# Fitting a nanobody to a DUF427 domain-containing protein

The site on this DUF427 domain-containing protein posed a mixed chemical problem. Its strands and loops placed aromatic rings and prolines among acidic and basic side chains, so a binder had to cover nonpolar surface without burying charges that lacked a partner.

Target sequence: MTSSGHRITIGPADGPVRVERDGEPVAESSRALALHETGCPVRLYLPPEDVRTDLLEPSATRTYCPFKGTASYWSLPGRPDAVWAYLDPKPEVAAIKGHFCFYGPDGT

Starting nanobody (VHH): QVQLVETGGGLVQPGGSLRLSCTASGYTSDNHADNWVRQAPGKGLEWLSGIEISSGTTYYVDSVKGRFTISRDNAKNTLYLQMNSLQPDDTAVYFCARSRVRGDIYELQYWGQGTQVTVSS

Backbone model:
Amino acid sequence: MTSSGHRITIGPADGPVRVERDGEPVAESSRALALHETGCPVRLYLPPEDVRTDLLEPSATRTYCPFKGTASYWSLPGRPDAVWAYLDPKPEVAAIKGHFCFYGPDGT
Amino acid sequence: QVQLVETGGGLVQPGGSLRLSCTASGYTSDNHADNWVRQAPGKGLEWLSGIEISSGTTYYVDSVKGRFTISRDNAKNTLYLQMNSLQPDDTAVYFCARSRVRGDIYELQYWGQGTQVTVSS
Repeated sequence: MTSSGHRITIGPADGPVRVERDGEPVAESSRALALHETGCPVRLYLPPEDVRTDLLEPSATRTYCPFKGTASYWSLPGRPDAVWAYLDPKPEVAAIKGHFCFYGPDGT
Repeated sequence: QVQLVETGGGLVQPGGSLRLSCTASGYTSDNHADNWVRQAPGKGLEWLSGIEISSGTTYYVDSVKGRFTISRDNAKNTLYLQMNSLQPDDTAVYFCARSRVRGDIYELQYWGQGTQVTVSS
């Protein structure tokens, strides 16, 4: 399924996911996807309809993952580049297309 | 800001060896990871190997495992790729790249300009 030495699996998150910033709700989803990747923390990807996108400021920051594609970034107030998504992901991770992932309050 | 410069590319005969270096300047975090990625003529980017800066844990794509070895000299902030048993299909531009933030190995934000490796008889 994946190349040796690197693996990705995607499945439903264990339960509802809530994201708050400074006491303010940013997102809440019962449909989040959990992405497990070799050597990485588990990442939760939320469908865009479950995210308050009015709070997201587009960023010029881009990264490339050889396995997922190019990530686009958004900022939250006081938190630069705290949110990312793959808008055109590689086929192997198509399930997370357009889903937002959030760094924690400590930037991880 | 991180700046990366690759050196060590060149022309080599099939079966030969090269050692690529990537010297980083600027900020270094123990949570970053460094990676080697190549692009063969007319092809997309192919990830080859990664190393976590703090732990030294290494990762390889199967096609190069046993032939290529990634390493770092943390005191010199220098990444290496030892490439042995090179064949014509290893011909590519080789890039070093560094992860964006701590904990994210493969989210590559900082890239070198690449060094050409040509394997030809």

All structures and outcomes here were computed rather than measured, with each effect judged by comparing how favorably the predicted interfaces were rated. Numbering runs sequentially along each chain, without an antibody scheme. Every substitution was made in the binder and compared with the current lead, the best design up to that round.

## Round 1: E52F

E52F, in CDR2, came out far behind the starting design in the prediction. The glutamate had only grazed target G39, and the variant could not be placed reliably. So faint a contact did not explain the loss.

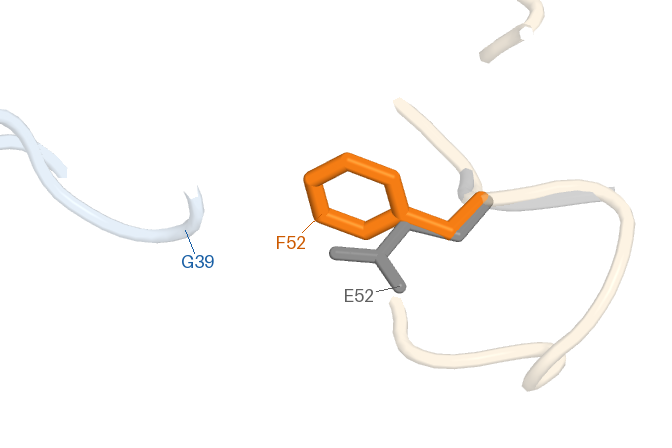
E52F overlaid on the earlier pose, with the old side chain gray, the new one orange and target G39 blue. Throughout, dashed lines are the polar contacts of just the one model drawn; only those that persist from model to model count as bonds in the text.

## Round 2: R102S

R102S, in CDR3, was predicted to impair binding severely. The arginine had rested against target T108, and with serine no dependable complex emerged. Lost reach may have contributed, though that contact alone was a thin explanation.

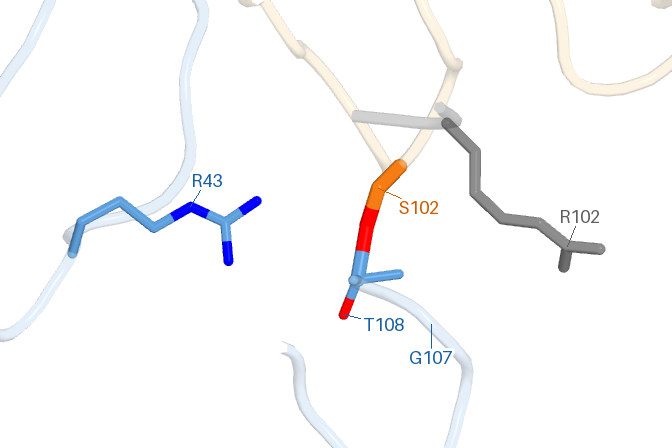
R102S with target R43, G107 and T108.

## Round 3: E107F

With E107F in CDR3, the modelled interaction got much weaker. The glutamate had formed hydrogen bonds with target T63 and Y86 and a salt bridge with target K68. A phenyl ring can do neither, which probably explained why the variant found no convincing placement.

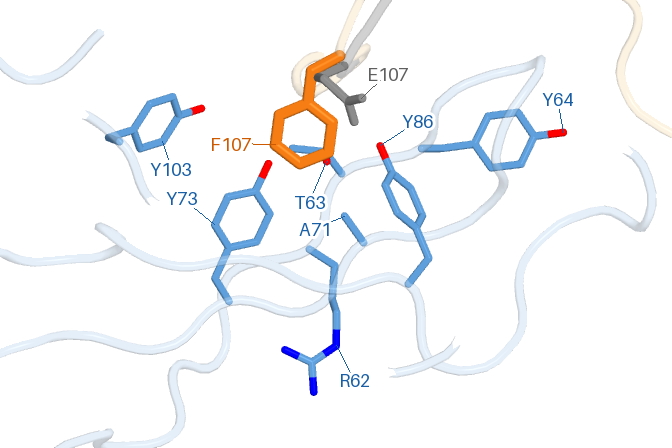
E107F overlaid on the earlier pose, near target T63, Y64, Y73 and Y86.

## Round 4: R100A

R100A, in CDR3, came out ahead in the prediction and became the current lead. The arginine had lain against target T63, Y73 and Y103, formed a salt bridge with target D81, and hydrogen-bonded to target Y103 and the D81 backbone. Alanine merely brushed target T63 and Y73.

Elsewhere, binder V61 gained contact with target S4, and binder D62 a hydrogen bond to the target G5 backbone, while binder R102, D104 and I105 gave up some contacts. Perhaps accommodating and desolvating the arginine had cost more than its bonds repaid.

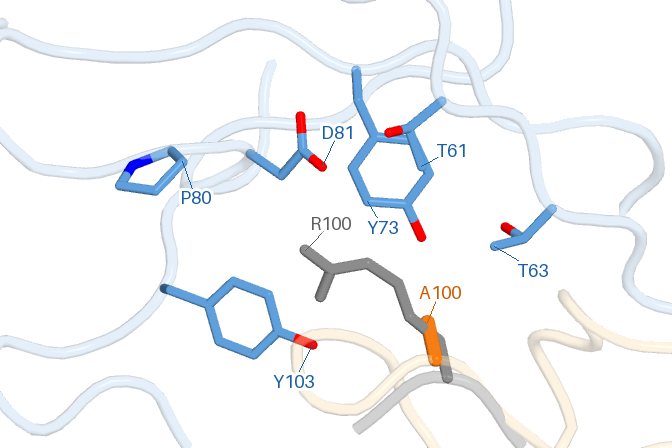
R100A with target T63, Y73, D81 and Y103.

## Round 5: R102S

Repeated on the R100A lead, R102S was expected to hurt badly. Here the arginine had hydrogen-bonded to the backbone of target P80 and leaned on target Y103. Serine was probably too short to do the same, but the variant's placement was too uncertain to establish a cause.

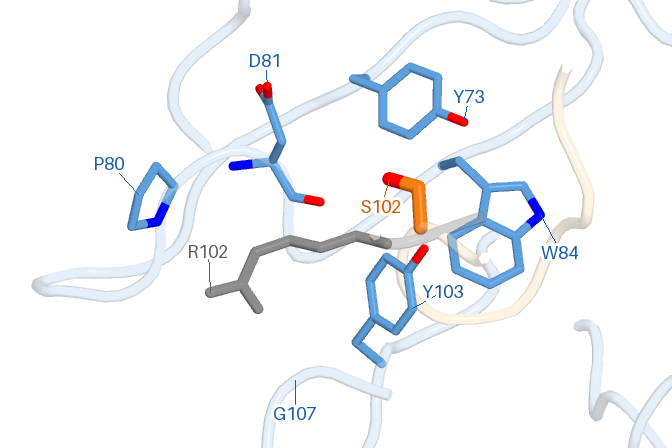
R102S overlaid on the earlier pose, near target P80, D81 and Y103.

## Round 6: E107Y

E107Y gave what was expected to be a much weaker binder, with no trustworthy bound arrangement. Tyrosine can form hydrogen bonds, as the glutamate had with target T63 and Y86, but offers no negative charge to target K68. Together with E107F, this suggested that the position needed a carboxylate, lacked room for a ring, or both.

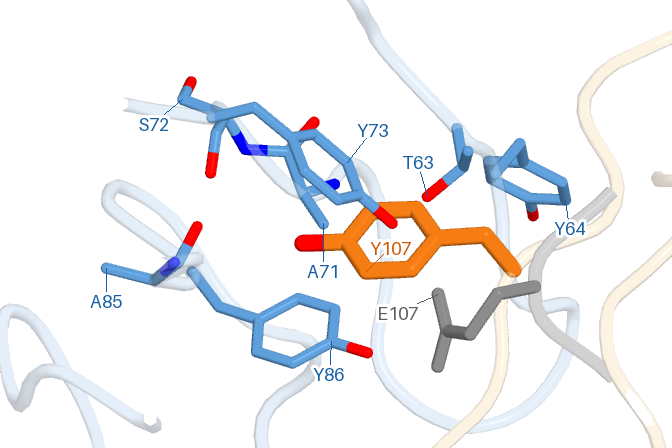
E107Y overlaid on the earlier pose, near target T63, Y64, Y73 and Y86.

## Round 7: D104M

The modelled interaction weakened sharply with D104M in CDR3. The aspartate had sat against target C40 and R43, forming a salt bridge with the latter, although it also lay near the negative charge of target E37. Methionine left the complex poorly defined. Pairing with the arginine apparently mattered more than relieving that repulsion.

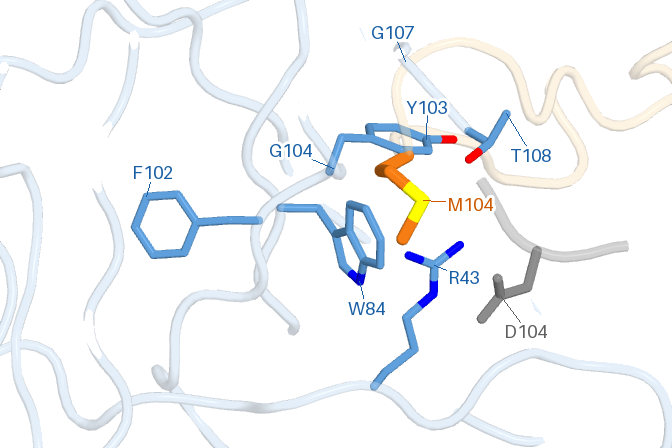
D104M overlaid on the earlier pose, near target R43, W84 and Y103.

## Round 8: R102Y

R102Y fell far behind the current lead in the prediction. The arginine had linked the target P80 backbone with target Y103, whereas the tyrosine variant had no reliable binding mode. A large side chain with a hydrogen-bond donor was seemingly not enough to replace it.

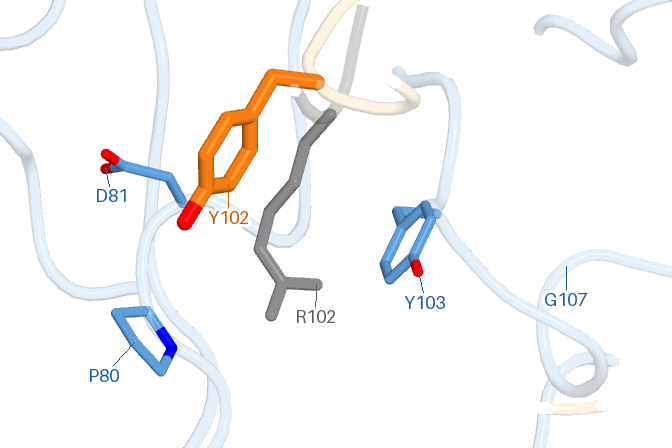
R102Y with target P80, D81, Y103 and G107.

## Round 9: R102V

R102V was predicted to impair binding greatly, and the nanobody's position became uncertain. Valine is short and branched, and its side chain cannot donate the hydrogen bond that arginine had made to target P80. On this lead, small polar, aromatic and aliphatic replacements had all fared poorly.

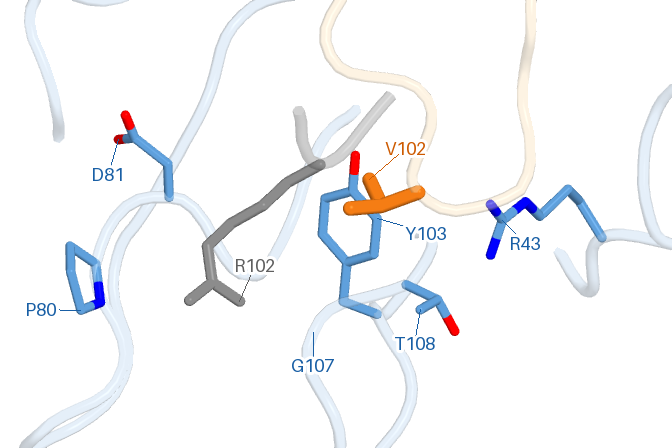
R102V overlaid on the earlier pose, near target R43, P80, D81 and Y103.

## Round 10: L108I

L108I, in CDR3, was expected to hurt a great deal. The leucine had made a backbone-to-backbone hydrogen bond with target Y64, a strand residue, and nestled against target P66. The isoleucine variant could not be positioned with confidence. Moving the branch next to the main chain may have disturbed a closely fitted pairing.

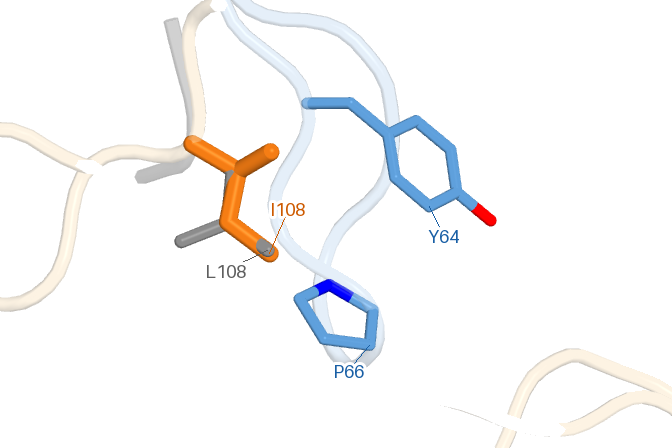
L108I with target Y64 and P66.

## Round 11: G103Y

G103Y, in CDR3, made the modelled interaction much weaker. The glycine had scarcely reached target Y103, while the new tyrosine pressed against target T63, Y73 and Y103 and hydrogen-bonded to target D81.

These added contacts did not explain the loss, but they involved the same residues that binder R100 had once touched. Bulk may have been unwelcome there, or the loop may have needed glycine's backbone freedom.

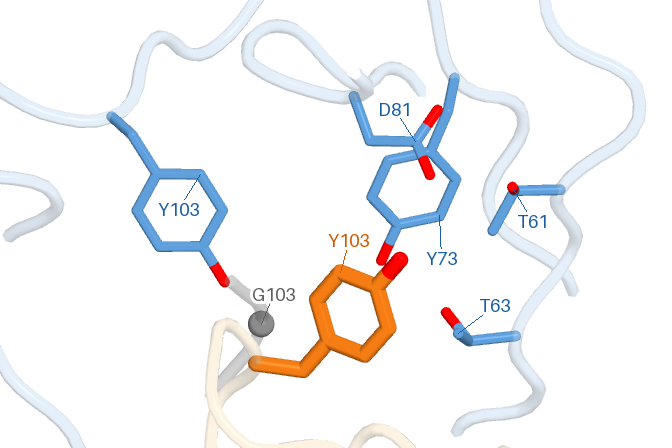
Binder G103Y with target T63, Y73, D81 and Y103.

## Round 12: Q109A

The prediction put Q109A, in CDR3, far behind the current lead. Glutamine had rested on target T63, which alanine hardly reached. Binder E107 also lost its hydrogen bond to that threonine, and the binder V61 and D62 contacts gained in round 4 disappeared, although binder R102 picked up target G107. The glutamine may have helped to position its neighbors.

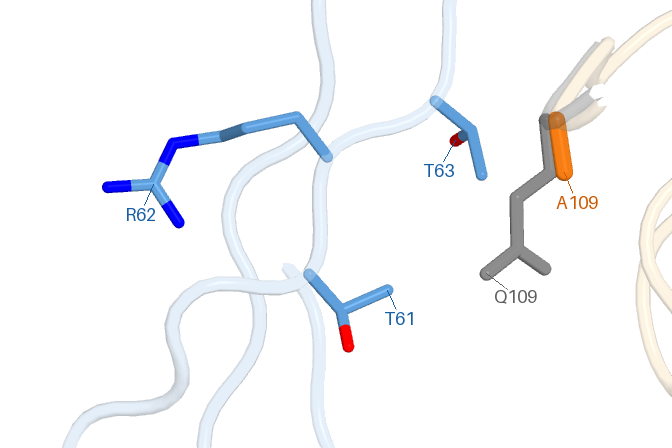
Q109A with target T61, R62 and T63.

## Round 13: E52F

On the R100A background, E52F was predicted to improve binding, and it joined the current lead. Both side chains only skimmed target G39. Binder Y59 gained packing against target T38, and binder V61 lost its contact with target S4.

The benefit may have been indirect, since local contact changed little. The same substitution had fallen far behind in round 1, so its predicted effect depended on the residue at binder position 100.

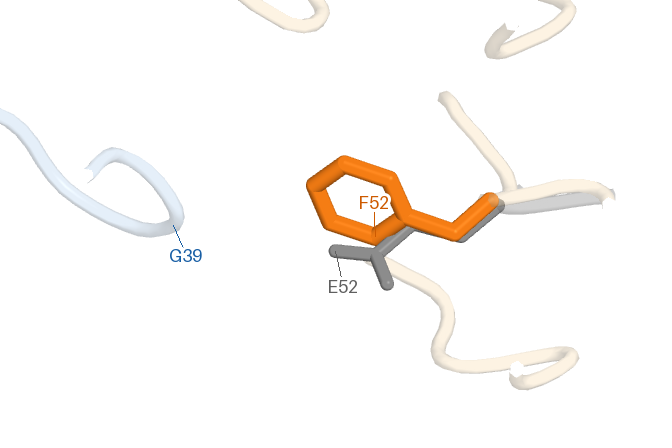
E52F beside target G39.

## Round 14: Y106R

Y106R, in CDR3, was expected to yield a far weaker binder. The tyrosine had fitted among target H6, E37, C40 and F67 and hydrogen-bonded to the target T38 backbone. Arginine kept that bond and the contacts with target H6 and F67, but lost the others and formed no salt bridge with target E37. The broad ring probably filled this space better than a flexible, charged chain.

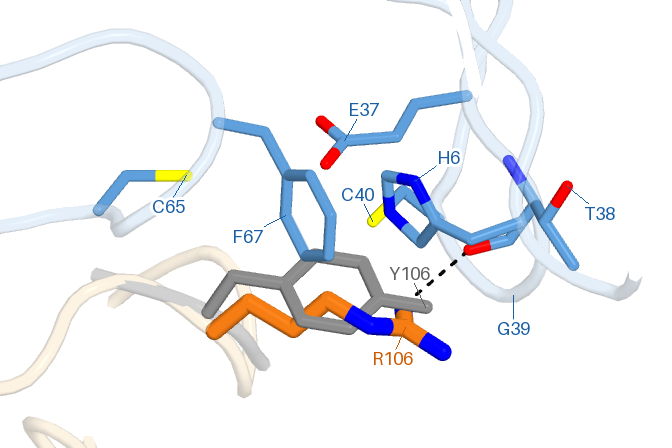
Y106R with target H6, E37, T38, C40 and F67.

## Round 15: R102G

R102G left predicted binding about unchanged, and the current lead kept its arginine. Glycine gave up the hydrogen bond to the target P80 backbone and made only glancing contact with target Y103, G107 and T108, while binder Y106 gained packing against target T38.

The arginine's contacts were thus dispensable in this setting. Glycine's flexibility or the presence of E52F might explain the contrast with earlier replacements, but no variant separated the two.

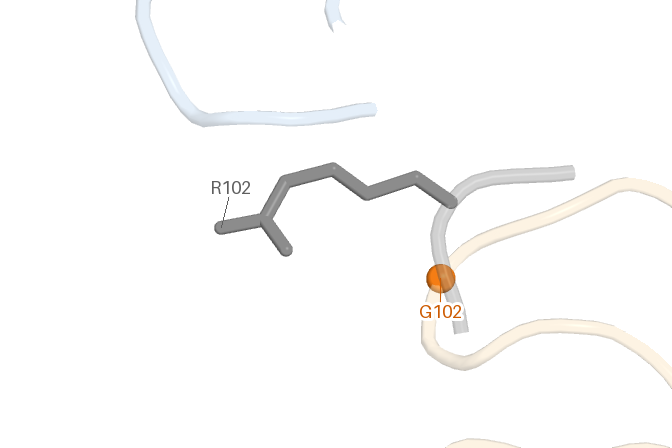
R102G with the old binder overlaid on the new pose and no target residue near enough to draw.

## Round 16: L108F

With L108F, the modelled interaction became far weaker. Phenylalanine preserved both the main-chain hydrogen bond to target Y64 and the contact with target P66, but the nanobody shifted on the target. Taken with L108I, this suggested that leucine's particular shape mattered beyond its hydrophobicity.

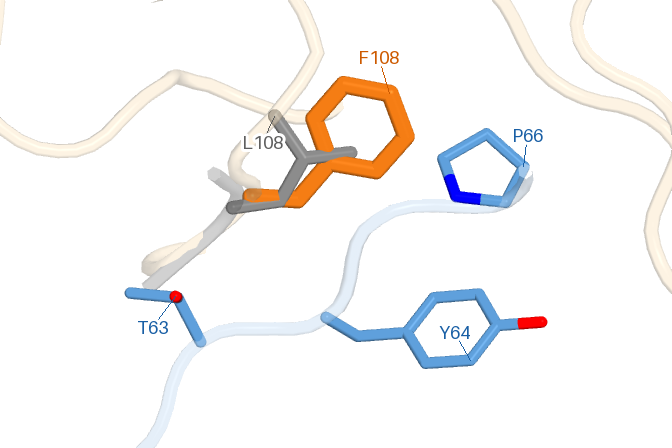
L108F with target T63, Y64 and P66.

## Round 17: Y59I

Y59I, in CDR2, was expected to help and was carried forward with R100A and E52F. The tyrosine had lain against target T38 and G39, whereas isoleucine only lightly touched those residues and target G5. Binder R102 gained contact with target D81, and binder Q109 lost its packing against target T63. A smaller residue may have let the nanobody settle differently, though the contacts gave no clear cause.

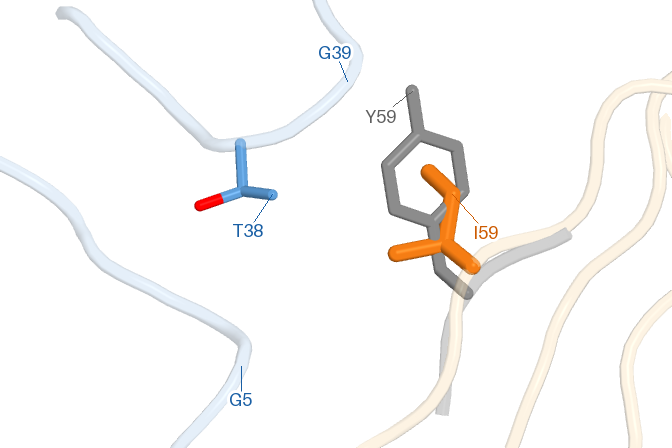
Y59I with target G5, T38 and G39.

## Round 18: R102G

Tried with Y59I in place, R102G came out behind in the prediction. The arginine had hydrogen-bonded to the target P80 backbone and lain along target P80, D81 and Y103. Glycine just grazed target R43 and Y103, although binder Q109 regained target T63. The arginine's broader packing in this lead plausibly made it costlier to remove than in round 15.

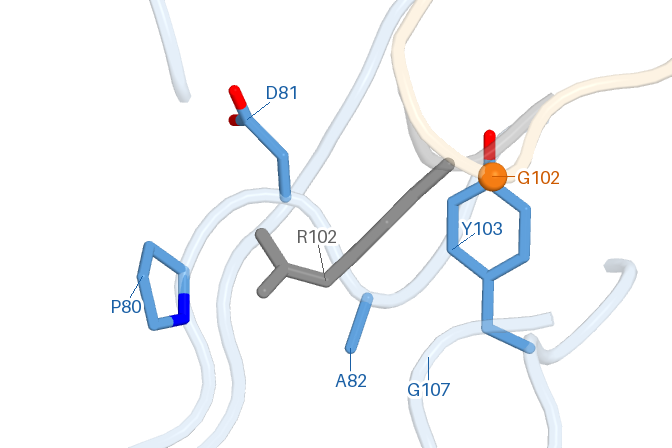
R102G with target P80, D81, A82 and Y103.

## Round 19: V101G

V101G, in CDR3, was predicted to impair binding heavily. Valine had made only marginal contact with target Y103, and glycine made no consistent contact at all. Next door, binder R102 lost its hold on target P80 and D81 and formed a backbone hydrogen bond to target R43, while binder Q109 regained target T63. The valine probably served to brace the loop and orient its neighbor.

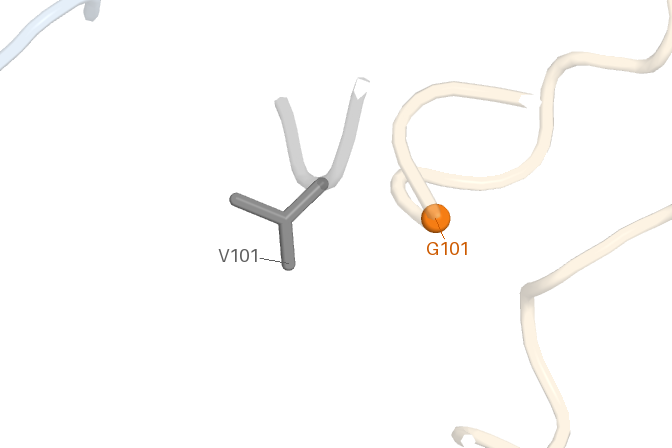
V101G, with no target residue near enough to draw.

## The design with E52F, Y59I and R100A

The best design overall was the lead from round 17, which came out far ahead of the starting nanobody in the prediction and had a confidently modelled interface.

Final sequence: QVQLVETGGGLVQPGGSLRLSCTASGYTSDNHADNWVRQAPGKGLEWLSGIFISSGTTIYVDSVKGRFTISRDNAKNTLYLQMNSLQPDDTAVYFCARSAVRGDIYELQYWGQGTQVTVSS

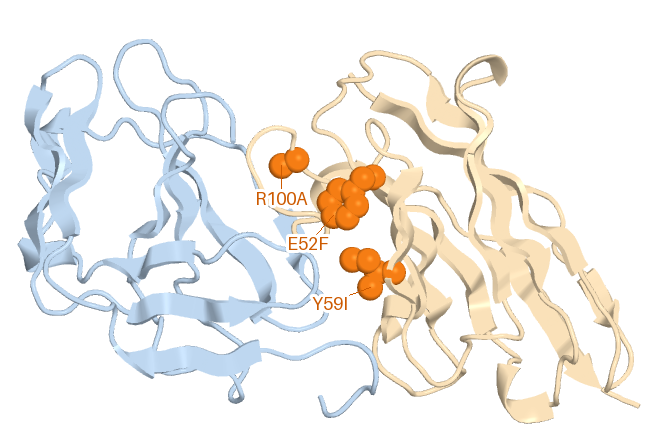
The whole final complex, with the target pale blue, the binder pale orange and the side chains changed by E52F, Y59I and R100A as orange spheres.

## What this target wants from a binder

The predictions favored an interface carried mainly by CDR3. They preferred acidic residues at binder D104 and E107, paired with target R43 and K68, and the ring of binder Y106 among target H6, C40 and F67. Leucine suited binder position 108, where the backbone paired with target Y64 beside target P66. Binder framework residues L45, W47 and W111 covered target Y64, P66 and F67, and binder D62 met target S4 and G5, although none of these four was varied.

Around that core, the models favored keeping binder V101, G103 and Q109, possibly for loop shape. Arginine was the safest choice at binder position 102, with glycine matching it in only one background. Alanine was preferred at binder position 100, then phenylalanine at 52 once that alanine was present, and isoleucine at 59 on top of both.

The predictions argued against swapping the paired acids for bulky neutral residues, replacing binder Y106 with arginine, reshaping binder L108, or directing large side chains from binder positions 100 and 103 toward target T63, Y73 and D81. At those two positions, the smaller residue touched less of the target and gave the stronger modelled interaction.